# Residue changes at a nanobody interface with a WYL domain-containing protein

The target is a WYL domain-containing protein from Hyphomicrobiales.

Target sequence, possibly one domain of the protein: MEERFEGNWHVYPMEGALELHYTDQAGNPSRRWVIARELKVGPGKTLLGGIDMSDDGYRGFRADRIERIVDAETGRVIDRNIIDWLIKRAERQAKERKKAAKAA

Starting nanobody, numbered, like the target, sequentially along the chain shown: QVQLQESGGGLVQPGGSLRLSCAASGSLSRNSFTGWYRQTPGNQRELVATILRGGGTLYADSLKGRFTISRENAENTVYLQMNSLKPEDTAIYYCKYMELKRGLGVETYWGQGTQVTVSS

Folding the sequences together gives this model.
């Protein structure tokens, strides 16, 4: 899967496991492990799309409702500039995929 | 088709240890995750631990470092070392193998479960 546009959404593939400290629309906090699959950046909204490991369901998480991320790959805790961090992570992973494809 | 062979459950006194094993066979994917879940009566299955393809590990927050997940890559076997066991750890423990498919989908395989009982 590659970086693309779907209408007004800029869609980045994303991989890896992230623990999200998330507050839903009703104000209920939760902590959940998510296997990231994509990041969707649209007008006024950014959604992290992934598999919720509690039930294996695909969900879109509003990035502005994420209070903290723990990155399982590095152990790093991210608690500010989360949307920027997600975009940079998606861009880094895209560069790594292109590098791996050239080496093949 | 993926088959999972679980072992290592049983009875243990509080403070004891057990090691669970999950051997995977069949058409295995490099883009997969293997882990352990547990279920108590009247509750949904909950994540215990998962090991990622790159070796990173995730744990349920409530386990607080008492459990360790590891993998023997040559044998396609994932282990859960459970130390300092408490009565609240009593549950059926399930191995889960999850394969990431093209697009956004997944395919999930479950073991049959192994009972762990911690009795004072």

All structures and outcomes here are computed: a structure model's judgement of the interface, not a laboratory measurement, decides how each change fared.

## CDR1 and the start of CDR3

The first variant carried F to Y at position 33, in CDR1 of the nanobody, and is predicted to strengthen binding. F33 had rested against the target's I35, and Y33 kept that contact. Elsewhere, the binder's L52 gained contact with the target's A72 and E73, and its L58 also reached A72. Tyrosine keeps the aromatic ring and adds a polar hydroxyl, which may suit a partly exposed spot beside a hydrophobic residue. The change was carried forward, and Y33 became part of the working design.

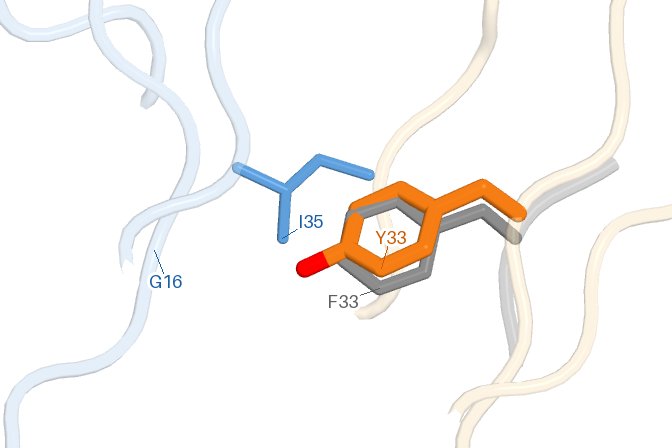
Close-up of F to Y at position 33, with the old side chain in gray, the new one in orange and the target's G16 and I35 in blue. Each close-up shows one of several predicted models, with close polar atoms joined by dashes; only those that persist from model to model count as bonds in the text.

The next variant changed K to D at position 96, early in CDR3, and is predicted to be strongly deleterious. In the working design, K96 formed a salt bridge with the target's D56. With D96 the model could not place the two proteins together with confidence, so there are no reliable new contacts to compare. The likely reason is charge: an attractive pair was replaced by two acidic side chains that would repel each other. The working design kept K96.

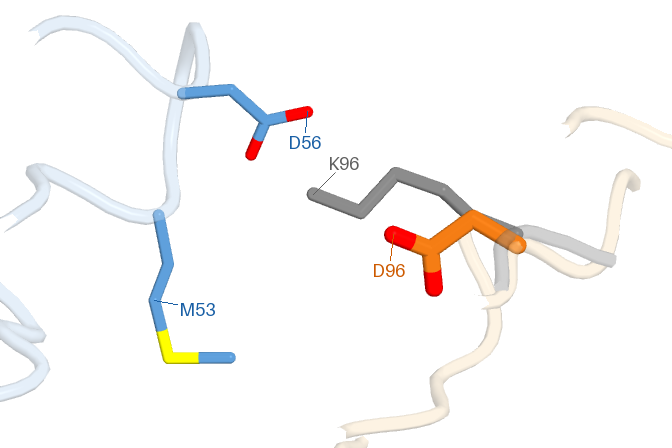
Close-up of K to D at position 96, with the variant laid onto the earlier design's pose and the target's M53 and D56 drawn.

## Along the CDR3 loop

R to S at position 102, further along CDR3, came next, and predicted affinity rises. Neither R102 nor S102 held a steady contact with the target, so the gain cannot be read from the residue itself. Some contacts elsewhere were even lost: the binder's L58 with the target's A72, M98 with I35, and the side chain of L104 with R37. One tentative reading is that removing a positive charge eased repulsion near the basic R37, which neighboring loop residues hold. S102 joined Y33 in the working design.

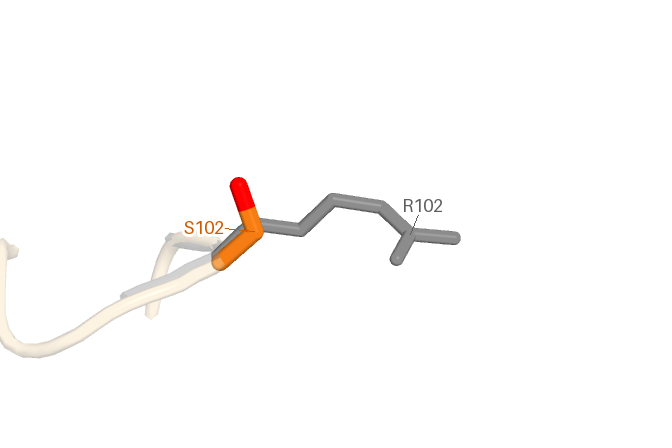
Close-up of R to S at position 102, where no target residue is close enough to be drawn.

At the adjacent position 101, K to L is predicted to be neutral. Residue 101 bonds to the target's R37 through its own backbone, and that hydrogen bond was present with either side chain. This offers a simple explanation: if the backbone does the work, the lysine's charge may matter little here. With no predicted gain, the change was not adopted, and K101 stayed.

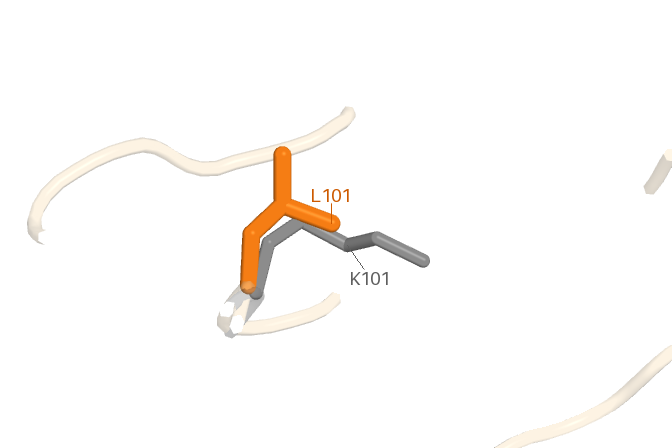
Close-up of K to L at position 101, where no target residue is close enough to be drawn.

L to V at position 100, also in CDR3, is predicted to weaken binding. L100 had lain against the target's I35 and R37, whereas V100 made only marginal contact with either. Other binder residues shifted: L58 touched A72, D61 packed against R31, and M98 moved from D56 to I35. These new contacts did not make up for the change in the prediction. Valine is smaller than leucine, so it probably fills the space beside I35 less well. L100 was retained.

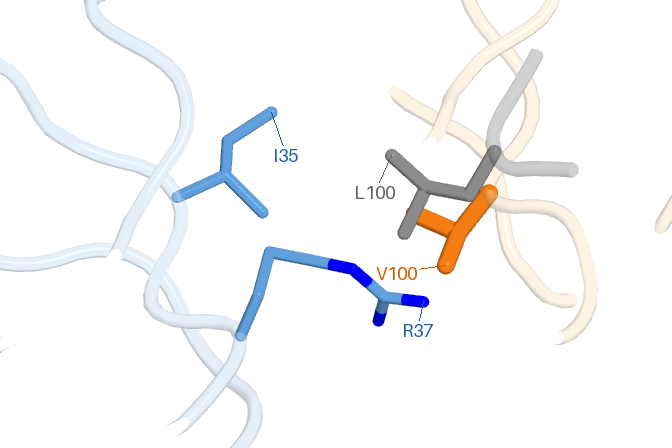
Close-up of L to V at position 100, with the target's I35 and R37 drawn.

Replacing M with I at position 98, nearer the start of the same loop, is expected to reduce affinity. M98 had sat against the target's D56; I98 turned instead to I35 and M53. The binder's L47 also gained contact with M53, T50 with W33, and L58 with A72. The variant therefore touched more hydrophobic surface yet fared worse, which the contacts alone do not explain. Isoleucine's stiffer, branched side chain may fit this spot less easily than flexible methionine. The working design kept M98.

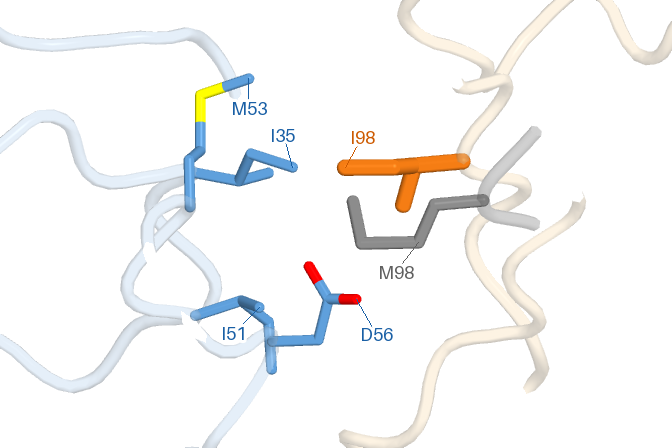
Close-up of M to I at position 98, with the target's I35, I51, M53 and D56 drawn.

## The CDR2 edge

G to K at position 54, in CDR2, is predicted to be deleterious. G54 lay at the fringe of the interface, only just reaching the target's E73, and K54 came no closer in any meaningful way. Although lysine and glutamate carry opposite charges, no salt bridge appeared. A long, flexible, charged side chain that finds no firm partner may cost more than it returns. Contacts gained by the binder's L58, D61 and M98, with A72, R31 and I35 respectively, did not offset the predicted loss, and G54 remained.

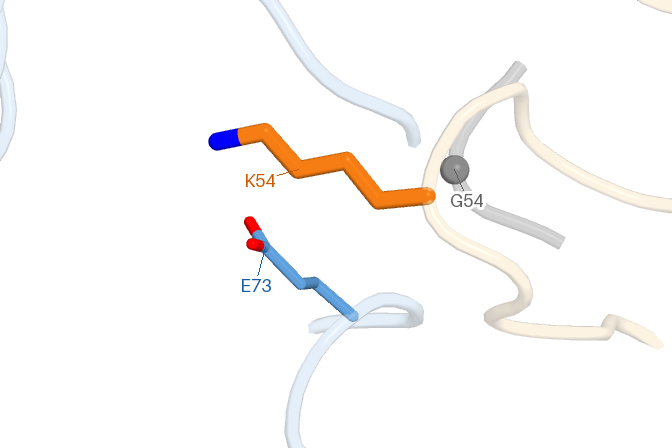
Close-up of G to K at position 54, with the target's E73 drawn.

With L to I at position 52, also in CDR2, the variant is expected to be a weaker binder. L52 had spanned the target's A17, A72 and E73; I52 still covered the two alanines but lost E73. The two side chains are equally hydrophobic in broad terms and the same size, so the difference probably lies in shape, with the branched isoleucine reaching less far. L52 stayed in the working design.

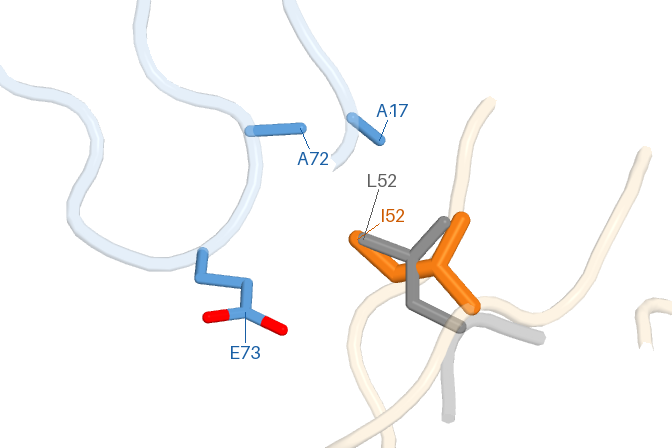
Close-up of L to I at position 52, with the target's A17, A72 and E73 drawn.

## CDR1 and the glycine of CDR3

Position 33 was varied again, this time from Y to V, and predicted affinity falls. V33 still touched the target's I35, but the binder's L52 lost A72 and L100 lost R37. In partial exchange, T50 reached W33, and L58 reached A17 and A72. Valine is hydrophobic enough for I35, yet it lacks both the aromatic ring and the hydroxyl of tyrosine, and either absence could contribute. Y33 was kept.

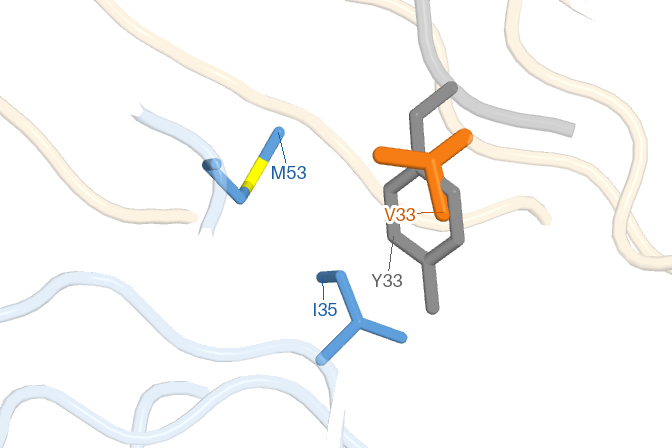
Close-up of Y to V at position 33, with the target's I35 and M53 drawn.

G to S at position 105, late in CDR3, is predicted to make no real difference. Like G105, S105 used its backbone to hydrogen-bond the target's R37. Around it there was a trade: the binder's G103 lost its own backbone bond to R37, while the side chain of L104 gained contact with that residue. Serine is small, which may be why the loop could accept it. The working design carried on with G105.

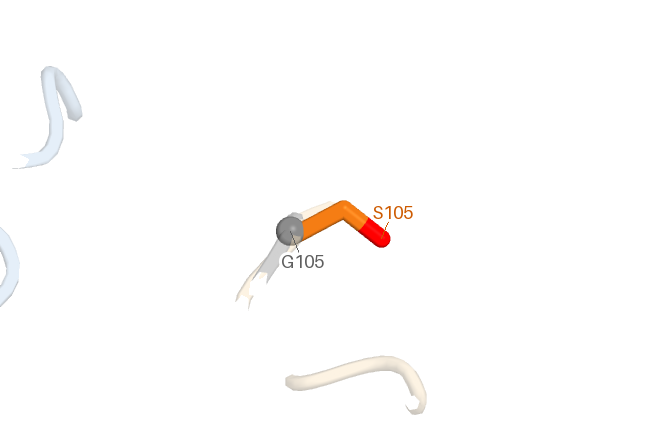
Close-up of G to S at position 105, where no target residue is close enough to be drawn.

A bulkier replacement at the same place, G to I at position 105, is predicted to weaken binding severely. I105 no longer formed the backbone hydrogen bond to the target's R37 and was left with only a glancing contact. The neighboring L104 lost its backbone bond to R37 as well. New contacts by the binder's L58, D61 and M98 did not compensate. Since serine was tolerated, size is the likelier problem: a large branched side chain may push this stretch of loop away from R37. G105 was retained.

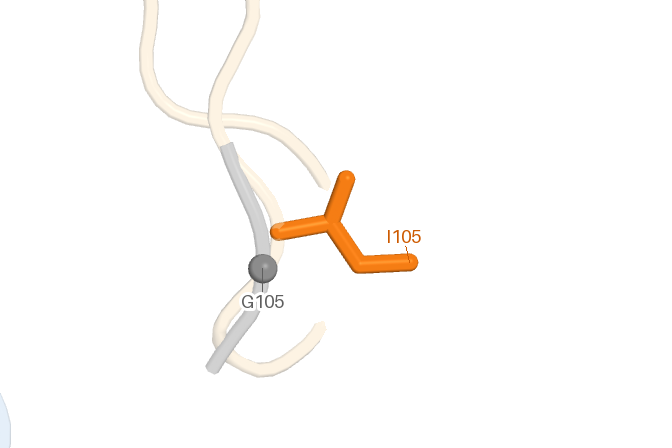
Close-up of G to I at position 105, where no target residue is close enough to be drawn.

## CDR2 facing W33 and M53

T to Y at position 50, in CDR2, is predicted to be strongly deleterious. T50 rested on the target's M53, and Y50 did too. The binder's L58 even gained contact with A72, and D61 with R31, so the listed contacts do not account for the size of the drop. Tyrosine is much larger than threonine, and crowding is a plausible cause. T50 stayed in place.

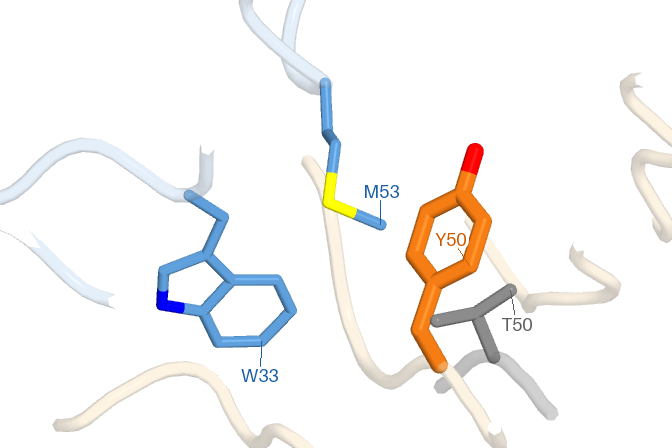
Close-up of T to Y at position 50, with the target's W33 and M53 drawn.

At position 58, toward the end of CDR2, L to Y is expected to reduce affinity sharply. Both L58 and Y58 of the binder lay against the target's W33. With tyrosine, however, the binder's L47 lost its contact with W33 and M98 lost D56, while L104 gained R37. The bulkier, more polar ring may have disturbed the hydrophobic grouping around W33. The working design held on to L58.

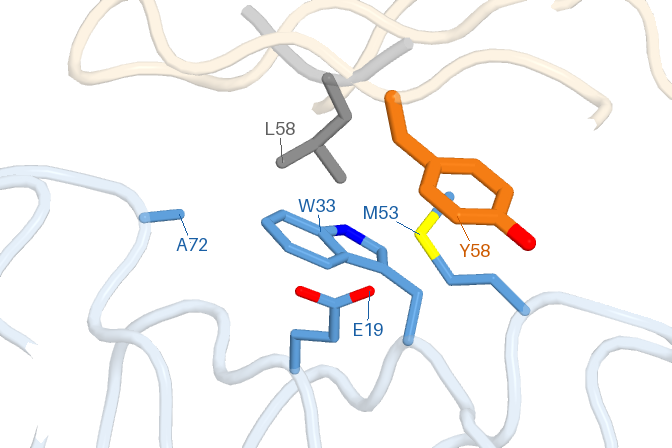
Close-up of L to Y at position 58, with the target's E19, W33, M53 and A72 drawn.

## CDR1 and CDR3 side chains

Y to Q at position 33 returned to CDR1, and predicted affinity falls steeply. Q33 remained against the target's I35, but the binder's L52 lost A72 and M98 lost D56. Glutamine is polar without being aromatic, so it is probably a poor partner for the hydrophobic I35; polarity alone does not replace what tyrosine offers. Y33 was kept once more.

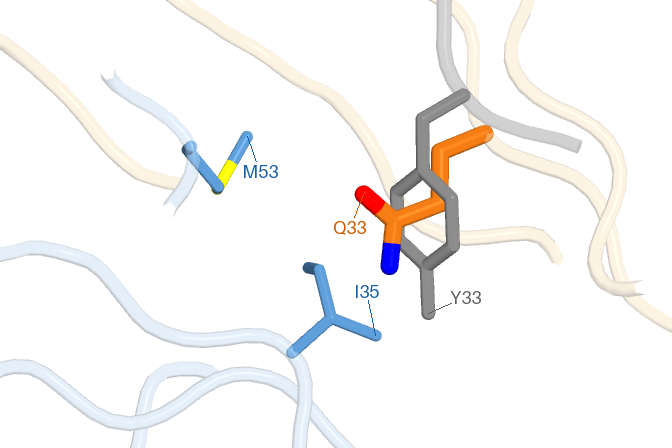
Close-up of Y to Q at position 33, with the target's I35 and M53 drawn.

K to W at position 101 is predicted to be highly deleterious. The backbone hydrogen bond to the target's R37 survived, but contacts on either side did not: the binder's L100 came away from I35, and T108 lost its hydrogen bond to D56. Leucine at this position had been neutral, so losing the lysine's charge is unlikely to be the cause. The bulk of tryptophan is the more probable one. K101 was retained.

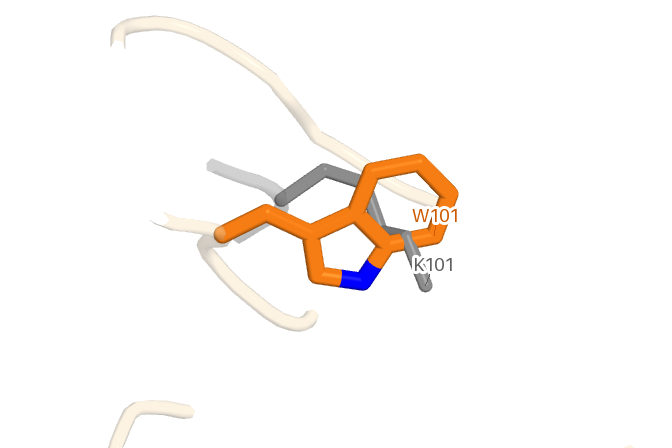
Close-up of K to W at position 101, where no target residue is close enough to be drawn.

For M to Y at position 98, the variant is expected to be a weaker binder, despite several new interactions. Y98 left the target's D56, packed against I35 and M53, and hydrogen-bonded to the backbone of M53. The binder's Y33 also hydrogen-bonded to the backbone of G16 and touched G16 and A17. The added contacts do not explain the decline. Isoleucine had likewise moved away from D56 and fared worse, so methionine's place there may matter. M98 stayed.

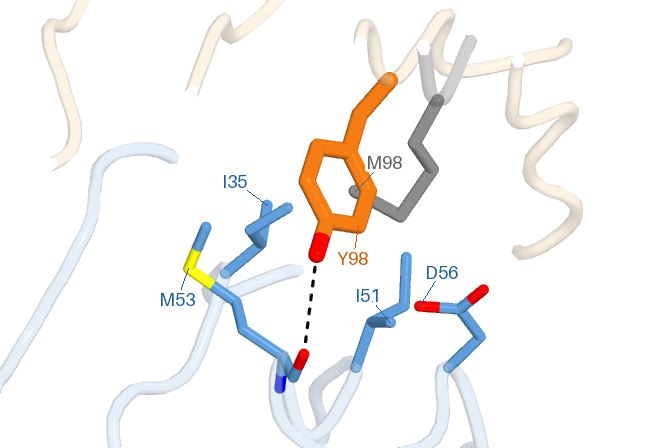
Close-up of M to Y at position 98, with the target's I35, I51, M53 and D56 drawn.

Y to F at position 33 restored the starting residue in the presence of S102, and is predicted to weaken binding markedly. F33 still packed against the target's I35, and the binder's L58 gained A72. Only the hydroxyl separates the two side chains, so it appears to help, although no contact shows a partner for it. The working design kept Y33.

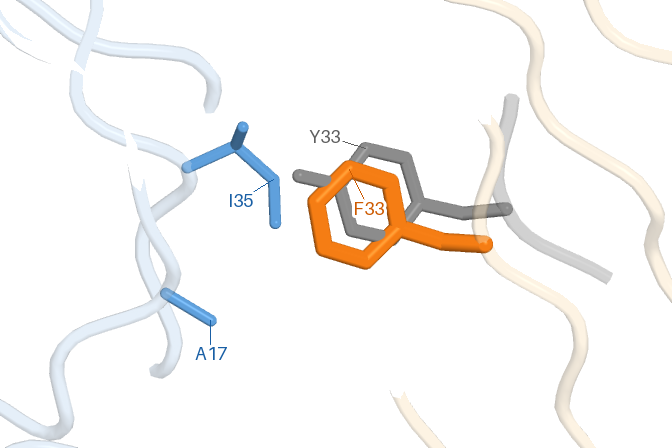
Close-up of Y to F at position 33, with the target's A17 and I35 drawn.

## The resulting design

The best design overall was the starting nanobody with Y33 and S102. It is predicted to bind more strongly than the start, and its modelled interface carries moderate confidence.

Final nanobody: QVQLQESGGGLVQPGGSLRLSCAASGSLSRNSYTGWYRQTPGNQRELVATILRGGGTLYADSLKGRFTISRENAENTVYLQMNSLKPEDTAIYYCKYMELKSGLGVETYWGQGTQVTVSS

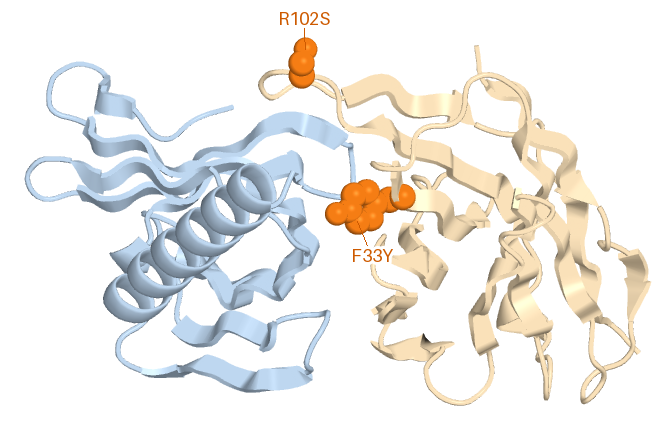
The whole final complex, with the target in pale blue, the binder in pale orange and the side chains that differ from the start as orange spheres.

## What this target wants from a binder

The predictions favor a hydrophobic core bordered by well-placed charge and a closely fitting CDR3 backbone. Beside the target's I35, position 33 favors tyrosine: phenylalanine, valine and glutamine all kept the contact but were predicted to be worse. Position 100 favors leucine over the smaller valine.

Near the target's acidic D56, position 96 favors lysine, and an acidic residue there should be avoided. Position 98 favors methionine over isoleucine or tyrosine, for reasons that remain unclear.

The target's R37 is held largely by the binder's backbone. Position 105 tolerates glycine or serine but not bulky isoleucine; position 101 tolerates lysine or leucine but not tryptophan. Serine is preferred to arginine at position 102, though its benefit is not explained by contacts.

In CDR2, the predictions favor leucine at 52 and 58, threonine at 50 and glycine at 54. Larger aromatic residues at 50 and 58, and an unpaired lysine at 54, are best avoided. The binder's D61, which pairs with the target's R31, and its L104, V106 and T108 also belong to the modelled interface, but they were never varied, so their importance remains untested.